The target is a plasmid stabilization protein from Candidatus Kaiserbacteria.

Target sequence: MDRNQKFLKRLSNKEFDAVEHILRKILVRDTSSLDIKKLSSYKDVYRVRIGSIRIIFLDTGNHTEVLEISRRSEKTYKDF

Starting antibody Fv, numbered sequentially along each chain (H: marks heavy-chain residues, L: light-chain residues, and unprefixed residues are the target's): VH: QVQLVESGGGVVQPGRSLRLSCAASGFSVSTVDMHWVRQAPGKGLEWVAVIKSEGGKKSYIESVKGRFTISRDNSKNTLYLQMNSLRVEDTAVYYCALLKPLAGILIDNWGQGTLVTVSS VL: DVVMTQSPLSLAVTLGQPASISCRSTQSLVDSDGDSFVNWFQQRPGQSPRRLIYKLGRRGSGVPDRFSGSESGTDFTLKISRVEAEDVGLYYCMQLGENSATFGQGTKVEIK

Here is the predicted structure of the unmutated complex.
Amino acid sequence: MDRNQKFLKRLSNKEFDAVEHILRKILVRDTSSLDIKKLSSYKDVYRVRIGSIRIIFLDTGNHTEVLEISRRSEKTYKDF
Amino acid sequence: QVQLVESGGGVVQPGRSLRLSCAASGFSVSTVDMHWVRQAPGKGLEWVAVIKSEGGKKSYIESVKGRFTISRDNSKNTLYLQMNSLRVEDTAVYYCALLKPLAGILIDNWGQGTLVTVSS
Amino acid sequence: DVVMTQSPLSLAVTLGQPASISCRSTQSLVDSDGDSFVNWFQQRPGQSPRRLIYKLGRRGSGVPDRFSGSESGTDFTLKISRVEAEDVGLYYCMQLGENSATFGQGTKVEIK
């Protein structure tokens, strides 16, 4: 189940660097500058957008996990 | 900025105990897995222990099981390594490290290390 | 337990020439689609380690394009296309497991 890993492999180097930058911001909870939205259908799930890319992640306060990375024009495997 | 600062190293005799500290800033030690990695003088890197964020599970390399305990104090944002029954082969620079894979991307940060010398 | 074995353990390279470091694991670190789980680190003299290659063969932020990785089954290679003076140091492959991490022995790179 490496769909996120396969998506990352297809990114340009510029896109990959932007995603890494955003993931580091999520880690330190420096998200005020991000295009971020809480997904109301799920507890503690958030979406960040970076150009055509979106990152869906879980943040419970005690645990952070990336759930999906995809392009906005693509159907996601989990309908986020 | 993520920053990790180790302290508590020193010279001790075999059989004695030492507690290492790793002060973290820029993130909470409770939210991510935290690791200790050591490097004996002139030798390579050796992973020592991890404390997992979810559930706080602890794992160690075989050579330190029963002697070393990894722990954290969330109120002080500090990771610890309690080292008991120290042996000469435990002599090393000890690093605390963040080695978190987020979606297959390794996000790492290392402290500068603290030297532990075990000699008679 | 995964064992990571590096070769060579020491490598002297002329400036501007390519360098290649190999790492072999006792278990495949490449998934069914050929994607790698190996990580590569550099440790300059007197410094802490820093990442060069993420999982999936991607280079870390701030790492020059002359560094690249490749993989086949249990064999992994770090390449430096044109060695520069700043590339002197120790290089490690690493596997990051769910509850552990495993490093290779390290390869010392020197300028001849």

All structures here were modeled, so every effect on binding is a prediction and not a measurement.

Trial 1 combined H:K57E, H:K100Q and L:F37Y, which together were predicted to diminish binding. Neither lysine had held a steady target contact, and L:F37, in CDR-L1, only grazed Q5. The variant could not be placed reliably on the target, and the loss could not be assigned to one mutation. The starting sequence remained the working design.

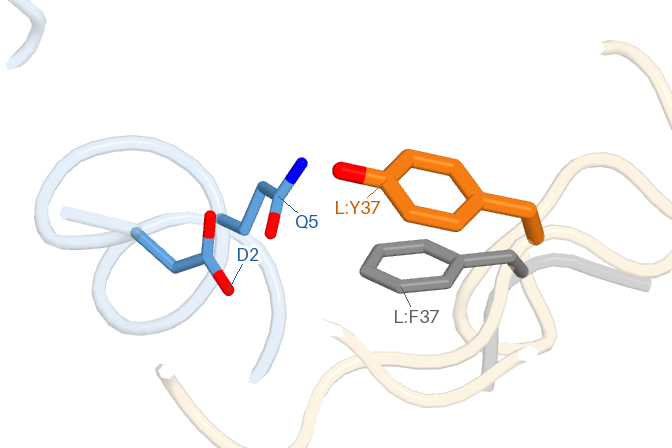
L:F37Y is overlaid on the starting pose near D2 and Q5, with the old side chain in gray, the new one in orange and target residues in blue. Only one of the repeated predictions is pictured each time, with dashes for its possible hydrogen bonds; the discussion ignores those that don't recur across predictions.

Trial 2 tested H:K100Q alone, and it was predicted to be harmful. The mutation removed a positive charge from CDR-H3 and left the binding pose uncertain. Since the lysine had no steady partner on the target, its contacts did not explain the loss.

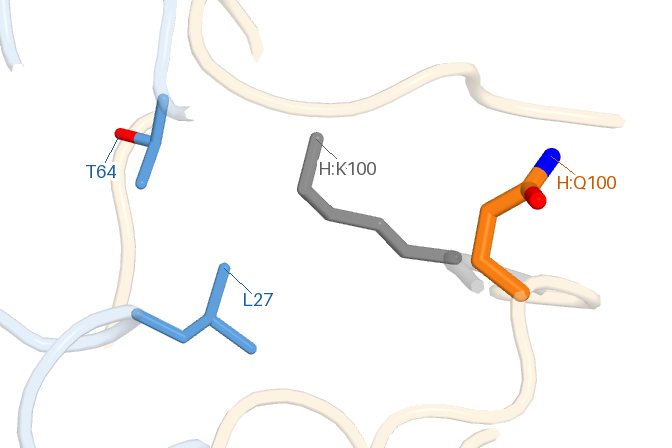
H:K100Q is overlaid on the starting pose beside L27 and T64.

In trial 3, L:F37Y by itself was predicted to boost binding greatly. Tyrosine added a hydroxyl to the ring but, like phenylalanine, only brushed Q5. The contacts changed on the heavy chain instead: H:T31 now packed against R29, H:K100 packed against L27, and H:S53 exchanged its hydrogen bond to H63 for one to the N62 backbone. The benefit may therefore have come from a subtle reseating of the antibody. This variant became the working design.

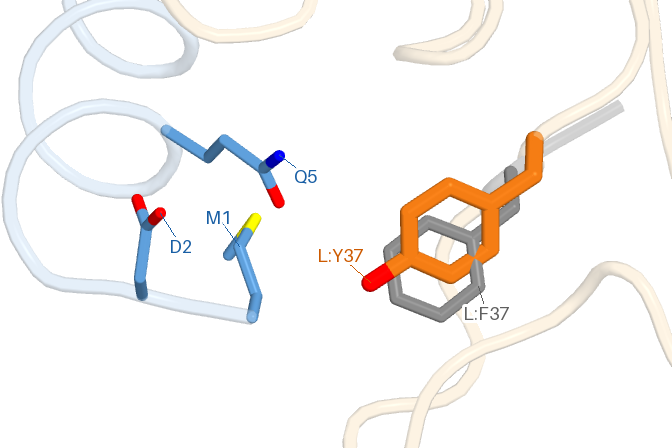
L:F37Y is shown with M1, D2 and Q5.

Trial 4 introduced H:F27E, L:D31F and L:S32L, and predicted binding fell sharply. H:F27, in CDR-H1, had packed against V28, a nonpolar contact poorly suited to glutamate. In CDR-L1, L:D31 had packed against M1 and hydrogen-bonded to its backbone, which a phenylalanine side chain cannot do, while L:S32 had only skimmed M1. Either mismatch could have contributed, but no dependable pose emerged to distinguish them.

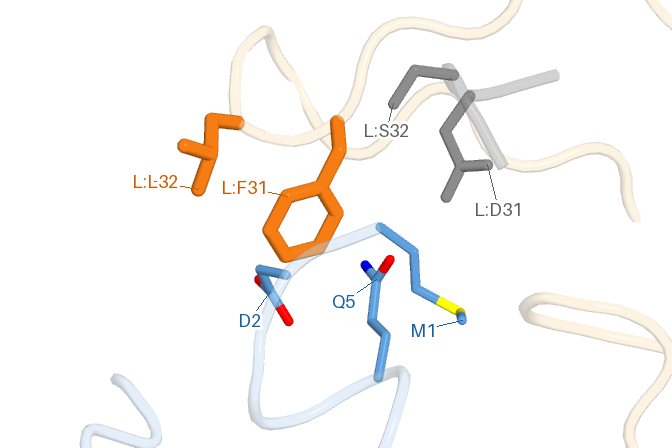
L:D31F and L:S32L are overlaid on the working design's pose near M1, D2 and Q5.

Trial 5 returned to H:K100Q, now alongside L:Y37, and it was predicted to be very harmful. In this background the lysine packed against L27 and hydrogen-bonded to the T64 backbone. The shorter, neutral glutamine gave no reliable pose. Lost reach might have mattered, but the same mutation had also hurt when lysine lacked steady contacts, suggesting a broader role for its charge or in shaping the loop.

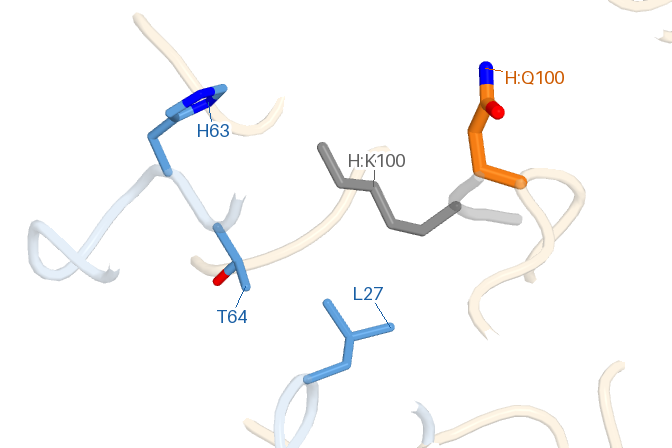
H:K100Q is overlaid on the working design's pose with L27, H63 and T64.

Trial 6 made the single mutation H:S30G, which was predicted to diminish binding greatly. This CDR-H1 serine had only a glancing contact with N62, yet the glycine variant could not be positioned with confidence. Glycine allows more backbone freedom and may have unsettled the loop in this background; so faint a contact could not account for the loss.

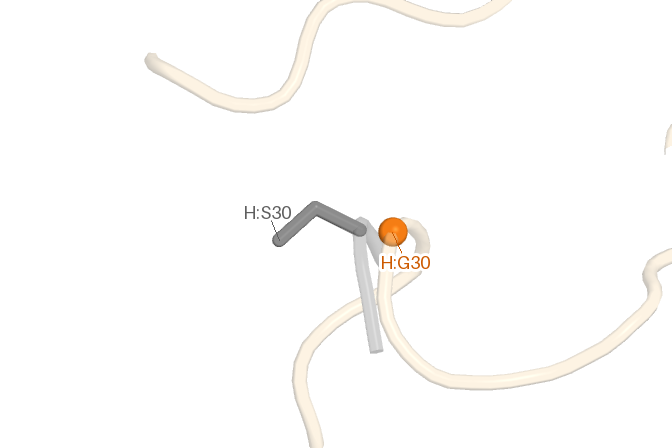
H:S30G is shown, with no target residue close enough to draw.

With H:S28Q in trial 7, predicted binding dropped steeply. The serine, also in CDR-H1, had no lasting target contact, and the longer glutamine just reached G61. Meanwhile, nearby H:T31 stopped packing against R29. A marginal new contact may thus have come at the expense of a more useful one.

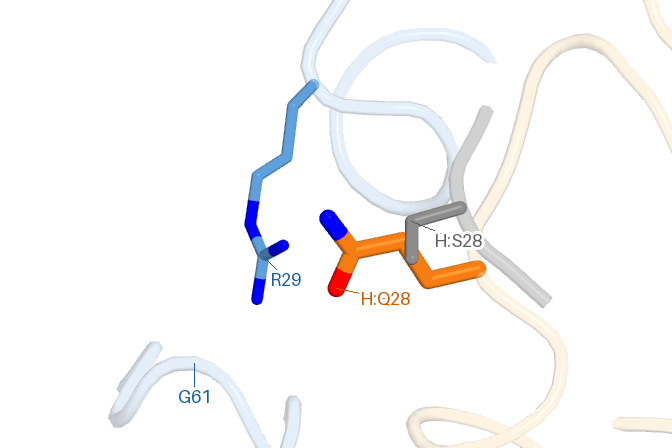
H:S28Q is shown with R29 and G61.

Trial 8 brought together L:D31E, L:D33G and L:R58K, a set predicted to be very harmful. Both CDR-L1 positions lost their hold on M1, including the hydrogen bond from L:D31. In CDR-L2, L:R58 had hydrogen-bonded to N13 and the backbone of L8, K9, L11 and S12, around the end of a target helix. Lysine, lacking arginine's broad array of hydrogen-bond donors, kept only the L11 bond while packing against K9 and F16. The H:K100 bond to T64 and H:I107 packing on L23 also disappeared, so no single loss could be blamed.

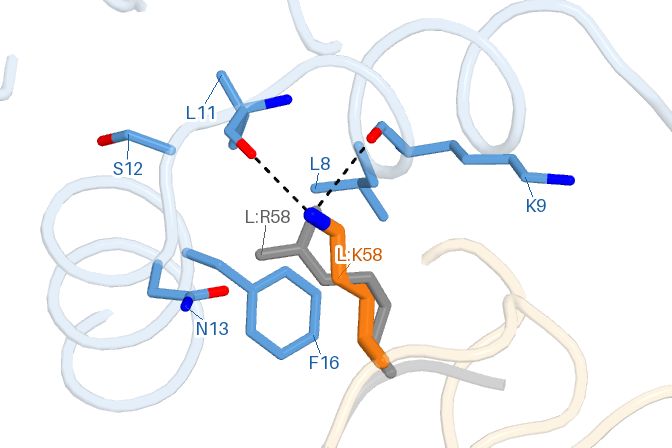
L:R58K is shown with L8, K9, L11, S12, N13 and F16.

In trial 9, H:G104P, L:D33N and L:D35R were predicted to diminish binding severely. L:D35 had packed against M1 and K9 and formed a salt bridge with K9, so arginine put a positive charge where a negative one had fitted. L:D33 had packed against M1, and H:G104 lay lightly against Q5, where proline would have constrained CDR-H3. Charge repulsion was a plausible cause, but it was not tested alone and the variant had no trustworthy pose.

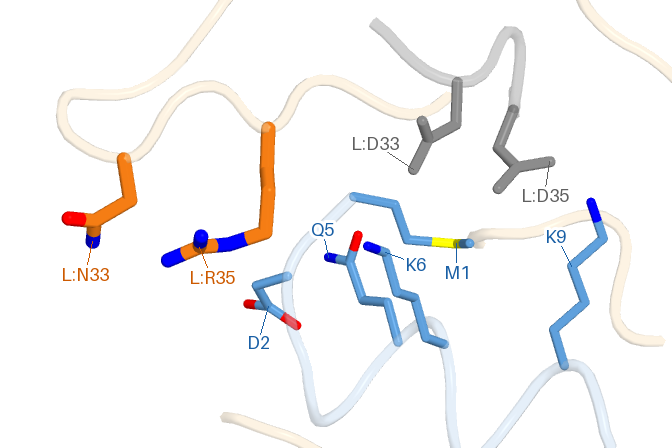
L:D35R and L:D33N are overlaid on the working design's pose near M1, D2, Q5, K6 and K9.

Trial 10 combined H:S30G, H:K57E and H:P101S, and the set was predicted to boost binding. Position H:30 still only grazed N62, and the other two positions still had no steady target contact. Elsewhere, H:E54 gained a backbone-to-backbone hydrogen bond with N62, while the H:K100 bond to T64 and H:I107 packing on L23 were lost. Altered loop conformations may have helped, though the contacts offered no clear explanation. H:S30G had been predicted to hurt on its own, so its neighbors in the set evidently mattered. All three mutations entered the working design.

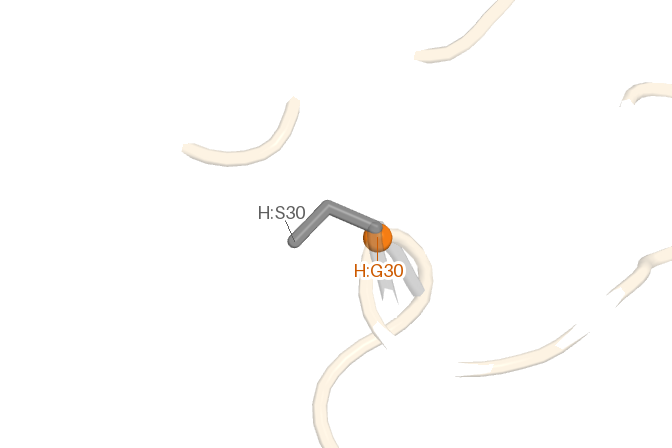
H:S30G is shown without target residues, as none lies close enough.

Trial 11 tried H:L102F in CDR-H3 and was predicted to be harmful. Leucine had nestled against L23, L27, T64 and V66, between a target helix and strand. Phenylalanine kept those partners and added I26 and E65, while L:K55 gained contacts with Q5 and L:S61 bonded to E20. However, H:I105 left L23, and the bonds from H:E54 to N62 and from L:R58 to S12 broke. The larger ring may have shifted the antibody, outweighing its extra packing.

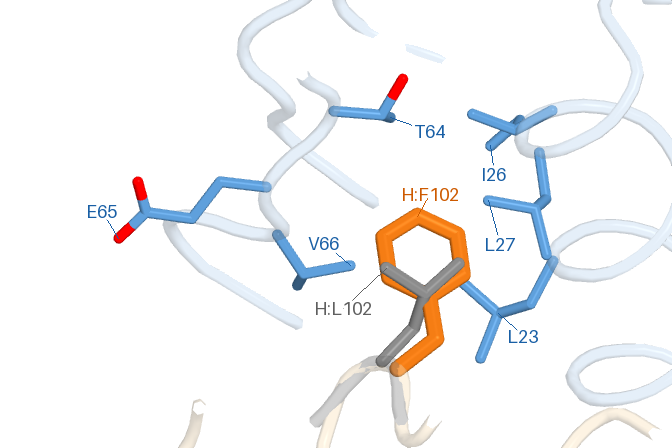
H:L102F is shown with L23, I26, L27, T64, E65 and V66.

L:G97P, in trial 12, was predicted to be harmless, with no clear gain either. Neither glycine nor proline at this CDR-L3 position touched the target steadily, which probably explained the tolerance. A hydrogen bond appeared between L:K55 and Q5, but the mutation was not carried forward.

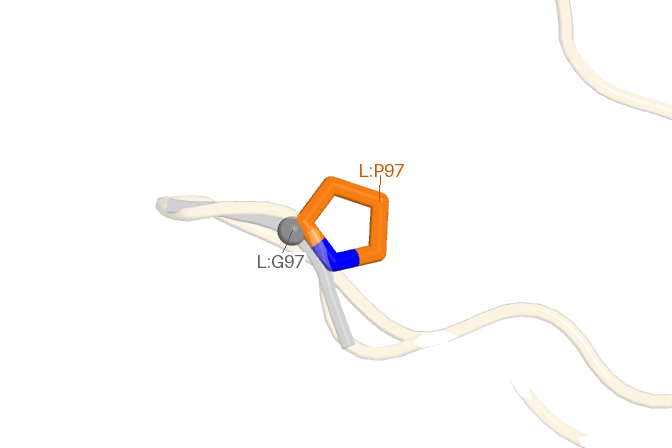
L:G97P is shown, with no target residue near enough to include.

Trial 13 combined H:F27L, H:D108E and L:R58V, leaving predicted binding about the same. Leucine preserved the nonpolar contact with V28. Glutamate at H:108 kept the backbone hydrogen bond to R24 but lost the salt bridge. Valine at L:58 still packed against F16, though all of arginine's hydrogen bonds vanished. H:L98 gained packing on L27, and H:E54 lost its N62 bond. Unless the other mutations compensated, the arginine network was dispensable, which cautioned against blaming L:R58K for trial 8. The working design was unchanged.

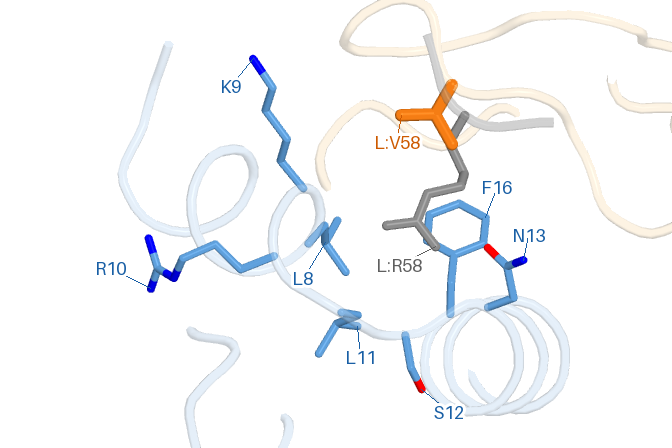
L:R58V is shown with the target stretch from L8 to N13, and F16.

Trial 14 changed CDR-L2 with L:L56G, L:R59L and L:S61K, and the predicted harm was large. L:L56 had packed against M1 and Q5, whereas L:R59 only brushed N13 and F16, and L:S61 only brushed D17 and E20. Removing the leucine side chain might have left a gap, but without a reliable pose or separate tests this remained an inference.

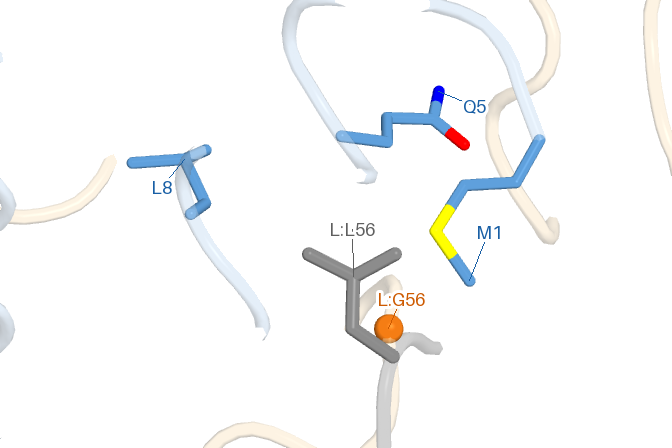
L:L56G is overlaid on the working design's pose with M1, Q5 and L8.

Trial 15 introduced H:G26S, H:L102T and L:D33E, which were predicted to diminish binding markedly. The smaller, more polar threonine gave up leucine's packing and only grazed V66. H:S26 lay lightly against V28 and D30, and L:E33 lost aspartate's faint contacts with M1 and K6. Hydrogen bonds from H:T31 to R29 and from H:S53 and H:E54 to N62 also disappeared. Underfilling the H:102 site was a likely contributor, consistent with leucine being a good fit between threonine and phenylalanine in size.

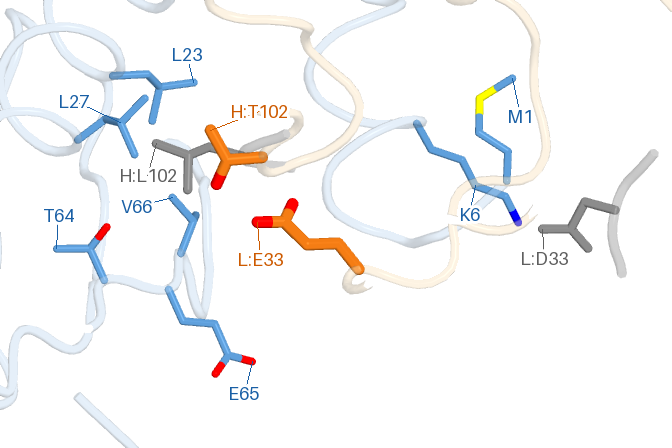
H:L102T and L:D33E are shown with M1, K6, L23, L27, T64, E65 and V66.

In trial 16, H:G30S, H:T31S and H:D108G were predicted to be very harmful. The restored H:S30 grazed N62 as glycine had. H:S31 kept the hydrogen bond to R29 but, lacking threonine's methyl group, no longer packed against it. H:G108 lost both the salt bridge and the backbone hydrogen bond to R24. Since trial 13 had tolerated losing that salt bridge, the fuller separation from R24 or the lost R29 packing may have mattered more.

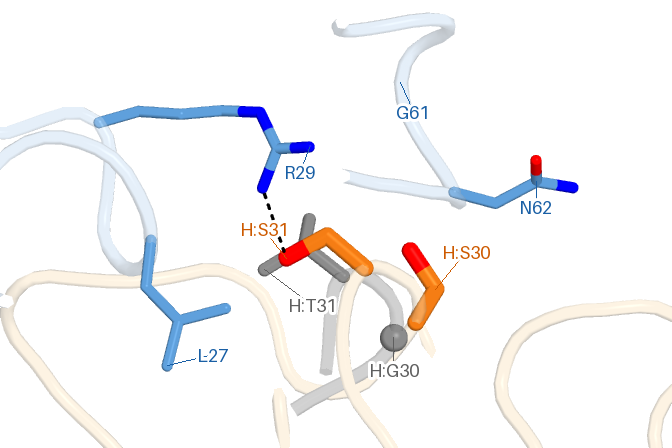
H:T31S and H:G30S are shown with L27, R29, G61 and N62.

The best design was that of trial 10, carrying L:F37Y, H:S30G, H:K57E and H:P101S. It had a confidently modeled interface and was predicted to bind far better than the start.

Final sequence: VH: QVQLVESGGGVVQPGRSLRLSCAASGFSVGTVDMHWVRQAPGKGLEWVAVIKSEGGEKSYIESVKGRFTISRDNSKNTLYLQMNSLRVEDTAVYYCALLKSLAGILIDNWGQGTLVTVSS VL: DVVMTQSPLSLAVTLGQPASISCRSTQSLVDSDGDSYVNWFQQRPGQSPRRLIYKLGRRGSGVPDRFSGSESGTDFTLKISRVEAEDVGLYYCMQLGENSATFGQGTKVEIK

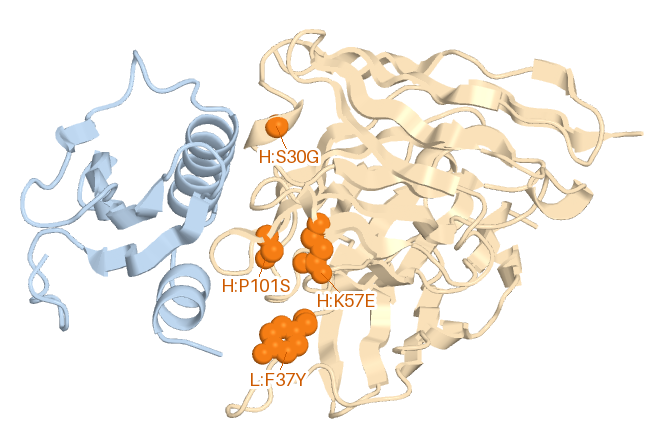
The final complex is shown with the target in pale blue, the binder in pale orange and the side chains that differ from the start as orange spheres.

Against this target, the predictions favor a CDR-H3 that covers the nonpolar surface of L8, F16, L23, L27 and V66 with aliphatic side chains: H:L102, H:A103, H:I105 and H:I107. Leucine at H:102 and lysine at H:100 are preferred to the replacements tried, as is tyrosine at L:37 to phenylalanine. Around this core, the models support a nonpolar residue at H:27 for V28, threonine at H:31 for R29, and hydrogen bonds from H:S53 and H:E54 to the N62 backbone. They also support acidic residues at H:108 near R24 and L:35 near K9, with L:D31 and L:L56 against M1 and L:Y54 against F16 and E20, although none of these was tested alone. At L:58, packing on F16 may matter more than the hydrogen bonds.

The predictions argue against enlarging or shrinking H:102, placing glutamine at H:28 or H:100, and introducing H:G30 without its accompanying mutations. More tentatively, they discourage a positive charge facing K9 and glycine at L:56 or H:108.